Design review of a minibinder against an Actinomycetota YqgF-like protein

The target was a YqgF/RNase H-like domain-containing protein from Actinomycetota, and the sequence used may be just one domain of it.

Target sequence: MNILSIDYGERYLGLAVYVTKSNTKFALKIVDTKKSDLIEVLKNVVSEYSISKVAIGYPIGLNNNPTRMSGLTDEFIKNILLNKLDIDVIKVDERMTSSVVTKSNKERIDDISALEILETYLSNV

Starting binder, 65 residues: NPATEPQEFPVIIGRRRVPLKVAANTSDGEVERRLARLRRAALAEGVDADDAVEIGRHLVRRVRQ

Predicted complex (target, then binder):
């Protein structure tokens, strides 16, 4: 049972993978949705790595209040992950990760953040 | 320059953090030596070493695109 973790953003998504057979976690790639078809990329990753579950970072604000990104993440879960990919999804509270992410340059930061989301999920199960 | 600038990929095998650091112009011999670190870590963790090496090869291919 392999797990895909996603650091969701409006333009860039970070992807990381857990492969159970080798007990290996790695940052896979960053998807630029202006340059790639996101649904096709995700379908290919799911097929290539035999993904059975998605762990997705969930941004929640102060005092457990949802943010604008919480709402966008919920829409992505509903419309893409559940609807188009028909795959089990677990939300990972991003306040529980150790990630420090700058927004000025997203290359390699988003896939590192996805790896931290994955580690957080796996340490809680 | 991306072709000569190494990229570092954190790979975590069991509890071992084994960074894979490669550039597009890293020689095949150097690539094999760095993949051997993944193999050794997987063997030490008692997990599938061929699978760990194949993950490393996928990452090298992405750098070389």
């Amino acid at each position: 049972m392999n797990i895909l973790s996603i650091d969701y953003g409006e333009r860039y998504l970070g992807l990381a993978v857990y492969v159970t057979k080798s007990n290996t976690k790695f940052a896979l790639k960053i998807v630029d949705t202006k340059k790639s078809d996101l649904i096709e990329v995700l379908k290919n990753v799911v097929s290539e790595y035999s993904i059975s579950k998605v762990a997705i970072g969930y941004p929640i604000g102060l005092n457990n209040n949802p943010t604008r990104m919480s709402g966008l993440t919920d829409e992505f879960i509903k419309n893409i992950l559940l609807n188009k990919l028909d795959i089990d999804v677990i939300k990972v509270d991003e306040r529980m990760t150790s990630s420090v992410v700058t927004k000025s340059n997203k290359e390699r930061i988003d896939d590192i953040s996805a790896l931290e989301i994955l580690e957080t999920y796996l340490s809680n199960v | 320059n991306p072709a000569t600038e190494p990229q570092e990929f954190p790979v975590i095998i069991g509890r071992r953090r084994v960074p894979l650091k490669v550039a597009a112009n890293t020689s095949d011999g150097e690539v094999e030596r760095r993949l051997a670190r993944l193999r050794r870590a997987a063997l030490a963790e008692g997990v599938d070493a061929d699978d760990a090496v194949e993950i490393g090869r996928h990452l090298v291919r992405r750098v070389r695109q």

The site centered on the target's strand from N23 to K29, with the K21 and S22 loop before it, V19 on the neighboring strand and helical surface nearby. The binder paired a strand with it and laid its second helix alongside. All structures and effects on binding here were computed, and none was measured.

Each mutant was compared with the baseline, the best design up to that point. Swapped positions belong to the binder, and the residues they touched belong to the target.

The first mutant combined D to A at position 48 with A to I at position 52. D48, in a loop, had packed against K21 and S22 and formed a salt bridge with K21, while A52, in the second helix, had only grazed S22 and T24. Affinity was estimated to be far below the baseline's, and no reliable pose emerged. Losing the charge pair or crowding position 52 could each have been responsible.

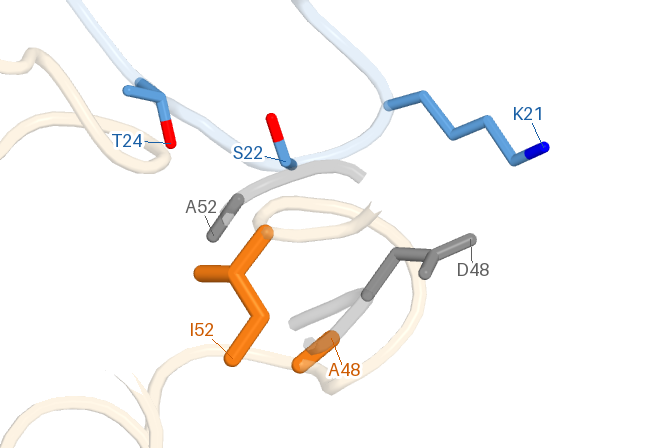
D48A and A52I, overlaid on the earlier pose near target K21, S22 and T24, with old side chains gray, new ones orange and target residues blue. Dashes in these pictures mark polar contacts in a single prediction; only those that persist from model to model count as bonds in the text.

Next came E to G at position 8, in the first strand, where the backbone had hydrogen bonded to R108. With this swap, the target was predicted to be held more weakly, and the binder's placement became uncertain. Glycine can still make backbone bonds, so its flexibility may have loosened the strand.

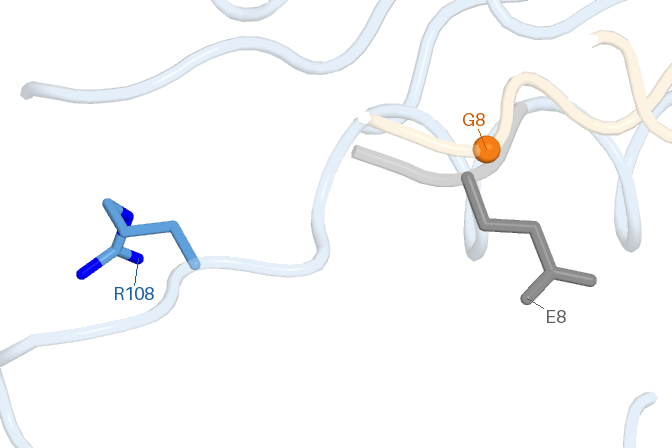
E8G near target R108.

One residue earlier, Q to Y at position 7 replaced a glutamine that had scarcely reached R108. Modelled binding strength seemed level with the baseline, and the swap was not kept. The tyrosine found no lasting partner. Elsewhere, binder P10 gained packing and a backbone hydrogen bond with target A27, and binder D51 packed on target K21, without evident benefit.

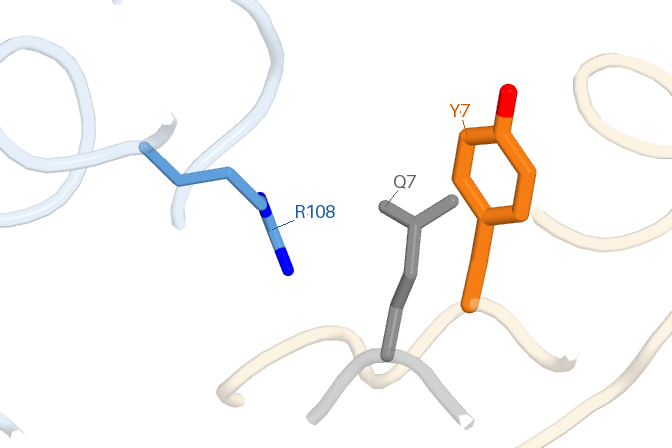
Q7Y near target R108.

P to V at position 10 changed a loop proline that had rested on I112 and L115. The mutant's estimated affinity was much lower, with no dependable pose. Valine is also nonpolar, but it lacks the ring that restrains the backbone, which may have readied the following strand for pairing.

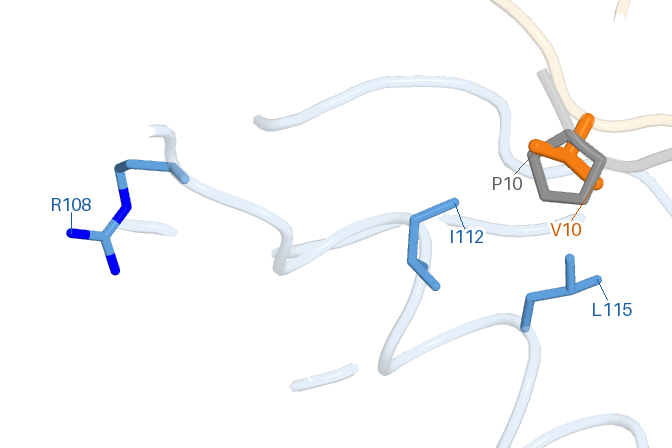
P10V beside target R108, I112 and L115.

In the second helix, L to D at position 59 replaced a leucine in light contact with F26 and A27. The target was expected to be held far more weakly, and the complex could not be modelled with confidence. Aspartate probably paid a price for shedding water beside a nonpolar patch, and it also supports helices poorly.

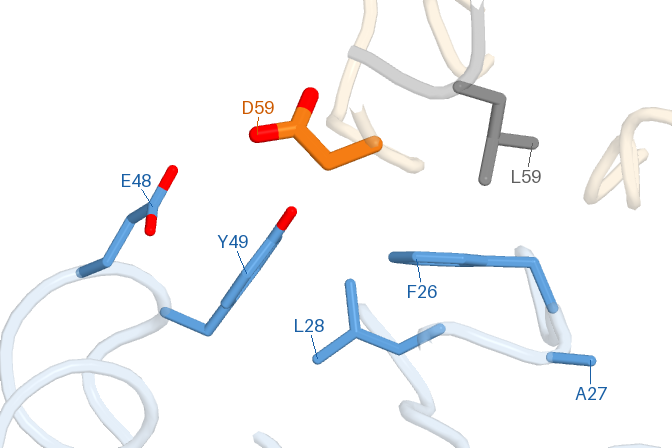
L59D, overlaid on the earlier pose near target F26, A27, L28, E48 and Y49.

A to M at position 52 lengthened the small side chain at the edge of S22 and T24. Predicted binding seemed much weaker than the baseline's, and no convincing arrangement was found. The alanine's slight contact may have reflected a tight space where helix met target, with little room for methionine.

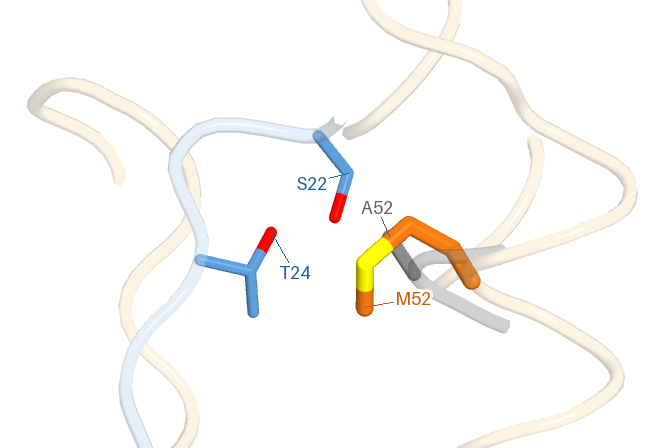
A52M beside target S22 and T24.

I to W at position 12 altered the second strand, where isoleucine had paired its backbone with K25 and packed against K25, L115 and E119. Affinity was estimated to drop sharply, and the pose was unresolved. A broad indole ring may not have fitted between the target's strand and helix without disturbing the pairing.

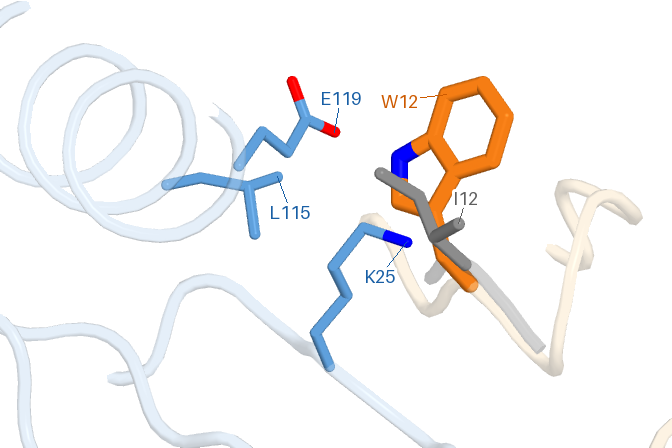
I12W among target K25, L115 and E119.

P to I at position 10 again replaced the proline lying on I112 and L115. The predicted hold on the target was far weaker, without a trustworthy pose. As with valine, a branched nonpolar side chain was no substitute, which suggested that proline's shape mattered more than hydrophobicity.

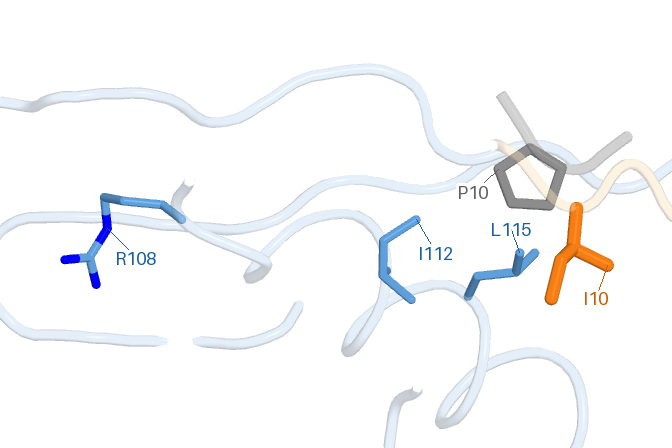
P10I beside target R108, I112 and L115.

I to V at position 55 shortened a helix residue that had packed on V19, T24 and F26. Computed binding strength seemed lower than the baseline's, and the docking was uncertain. Valine kept the branching but lost a methyl group, probably leaving this patch underfilled.

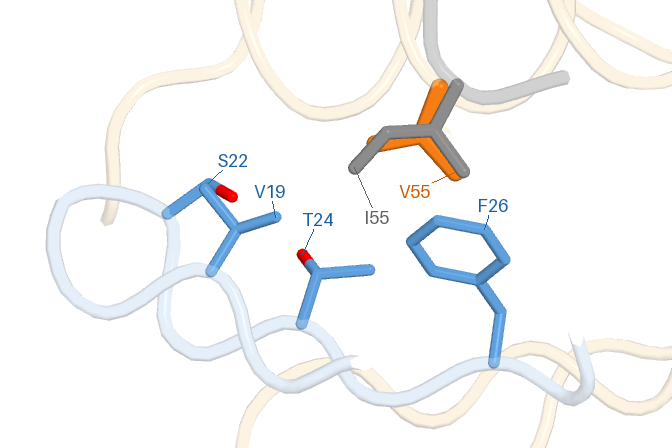
I55V facing target V19, S22, T24 and F26.

I to M at position 55 put a longer, unbranched chain on the same V19, T24 and F26 patch. Estimated affinity was far lower, and again no secure pose appeared. Together with valine, this suggested that the patch suited both the size and the branching of isoleucine.

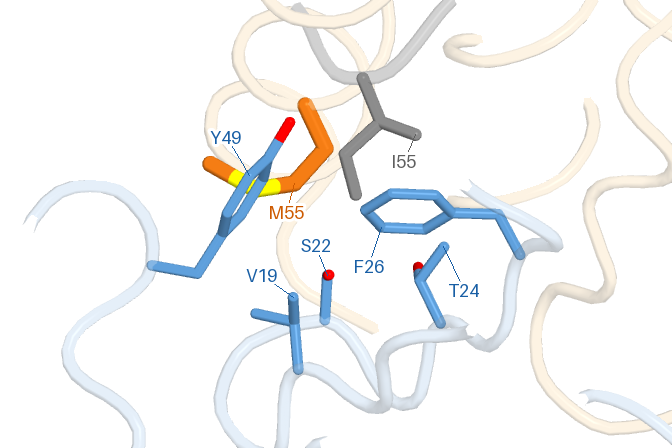
I55M facing target V19, S22, T24, F26 and Y49.

A helical turn earlier, D to N at position 51 changed an aspartate that had packed on S22 and hydrogen bonded to it. The target was predicted to be held more tightly, and this mutant became the baseline. Asparagine preserved both interactions and also packed on K21. A neutral amide is easier to bury than a carboxylate and can donate hydrogen bonds as well as accept them, which may have suited this loop.

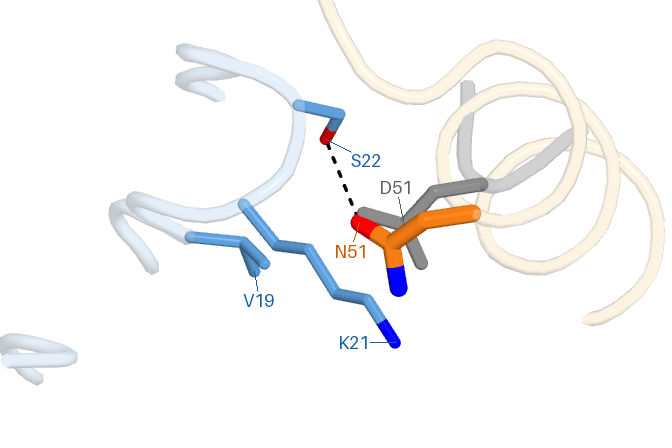
D51N beside target V19, K21 and S22.

R to T at position 17 replaced a loop arginine that had begun in a salt bridge with E119 but only brushed it in the current baseline. Modelled binding seemed stronger, so the swap was carried forward. Threonine made no persistent contact itself. Binder I12 gained packing on target L115, binder V47 on target N23, and binder R62 hydrogen bonded to the backbone of target A27. Target R108 lost its bond to binder E8, but also its like-charge approach to binder R62. The gain may have come from this resettling.

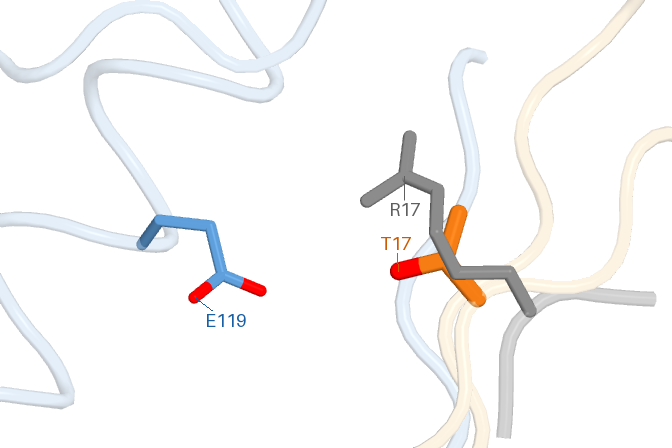
R17T near target E119.

The next mutant paired V to N at position 47 with R to Y at position 62. V47, in a loop, had packed on S22 and N23. R62, late in the second helix, had hydrogen bonded to the backbone of A27 and L28 and formed a salt bridge with D111. Affinity was estimated to be much lower, with no credible pose. Tyrosine could not reproduce arginine's charge, and asparagine made a nonpolar contact polar, but their effects could not be separated.

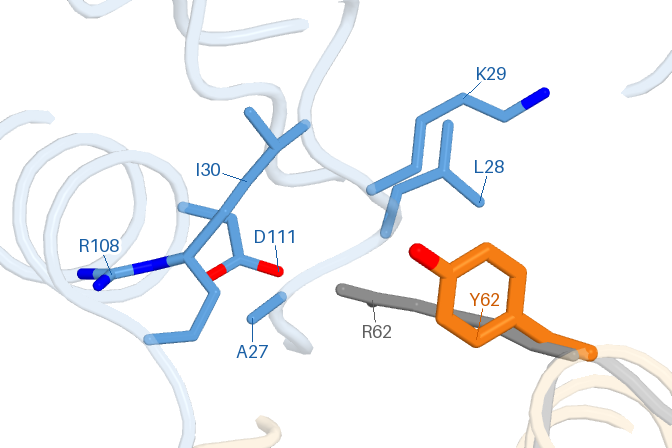
R62Y, overlaid on the earlier pose near target A27, L28, K29, I30, R108 and D111.

I to L at position 12 came with A to S at position 52. I12 had paired with the K25 backbone and packed on L115 and E119, and A52 still just skimmed S22 and T24. The target was expected to be held much more weakly, and the binding mode was unclear. Leucine favors strands less than isoleucine, and serine favors helices less than alanine, so either modest change might have unsettled the fit.

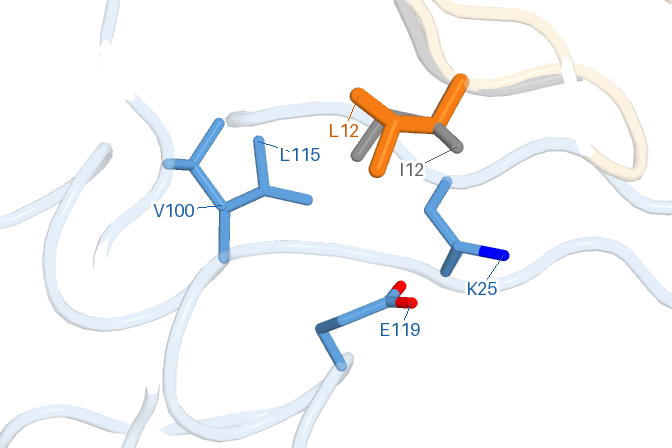
I12L among target K25, V100, L115 and E119.

D to I at position 48 was joined by H to N at position 58. D48 had packed on K21 and S22 and shared a backbone hydrogen bond with K21, while H58, in the second helix, had leaned on L28. Predicted binding seemed far weaker, and no firm pose was obtained. Isoleucine may have strained the loop, or the smaller asparagine may have lost packing; neither was tested alone.

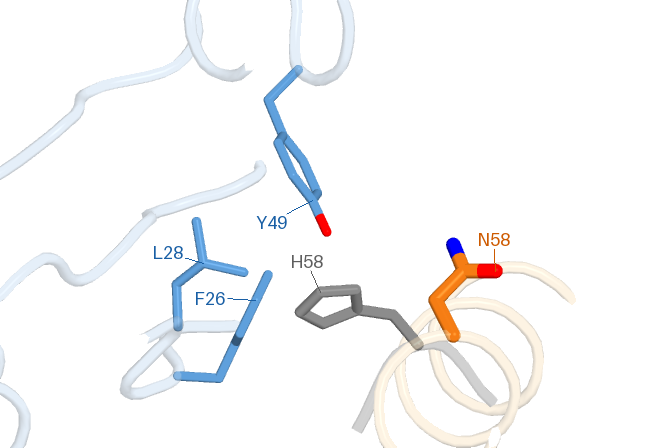
H58N near target F26, L28 and Y49.

H to R at position 58 then changed only that histidine against L28. Affinity was estimated to be higher, making this the new baseline. Arginine packed on E48 and Y49 and hydrogen bonded to the backbone of target E48, so its reach and positive charge probably suited this acidic spot. That apparently outweighed some costs: binder V47 left target N23, binder D48 left target S22, and binder R62 lost its bond to target A27 and neared the like-charged K29.

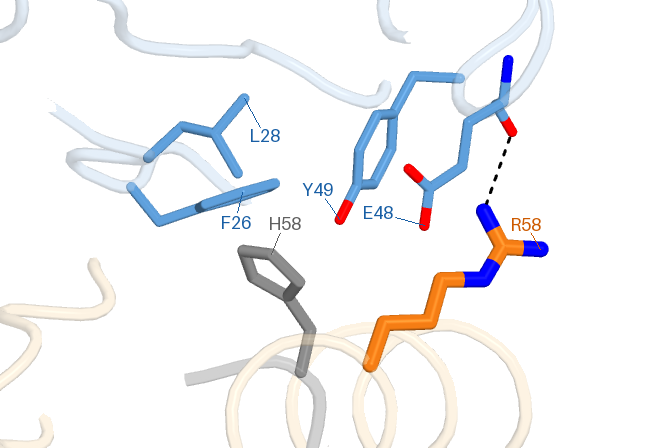
H58R among target F26, L28, E48 and Y49.

E to R at position 5 was combined with T to R at position 17, both loop positions without a consistent target contact. The predicted grip tightened, and both swaps were kept. R5 still had no regular partner, while the restored R17 formed a salt bridge with E119. Binder P10 also gained packing and a backbone hydrogen bond with target A27. The salt bridge may have helped, but removing this arginine had earlier been favorable, and neither swap could be credited alone.

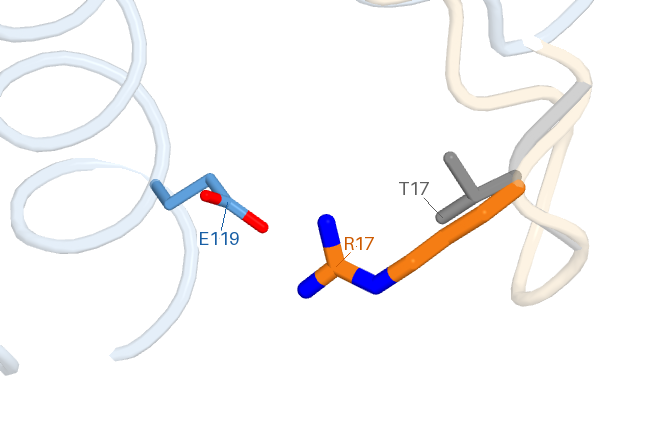
T17R near target E119.

That mutant was the best overall, with a confidently modelled interface and far stronger predicted binding than the start. It differed from the start by E to R at position 5, D to N at position 51 and H to R at position 58.

Final binder: NPATRPQEFPVIIGRRRVPLKVAANTSDGEVERRLARLRRAALAEGVDADNAVEIGRRLVRRVRQ

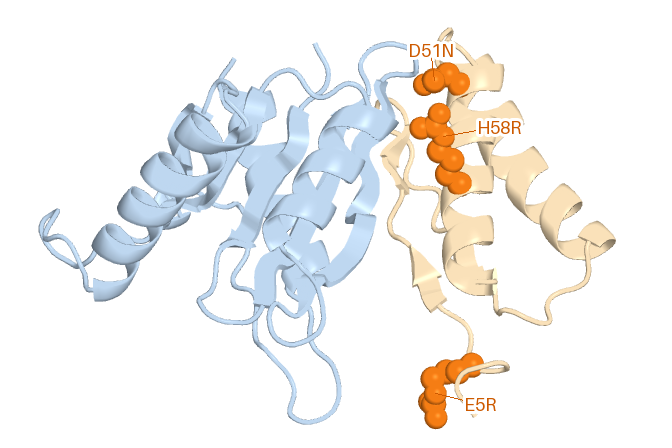
The whole final complex, with the target pale blue, the binder pale orange and side chains that differ from the start as orange spheres.

For this target, the predictions favored backbone pairing from binder P10, I12 and G14 to target A27, K25 and N23, with proline's rigidity at position 10 and isoleucine's branched shape at 12. On the helix, they favored isoleucine at 55 against V19, T24 and F26, nonpolar leucine at 59 against F26, and a small alanine at 52. Around that core, they preferred a neutral amide at 51 for S22 and arginine at 58, which ended in a salt bridge with target E48. Binder D48 against target K21, and binder V47 and R62, looked worth retaining, though they were only changed in double mutants, while the value of arginine at 17 appeared to depend on context. The predictions argued against glycine at 8, branched replacements for proline at 10, added bulk at 12 or 52, a shorter or unbranched chain at 55, and an acidic residue at 59.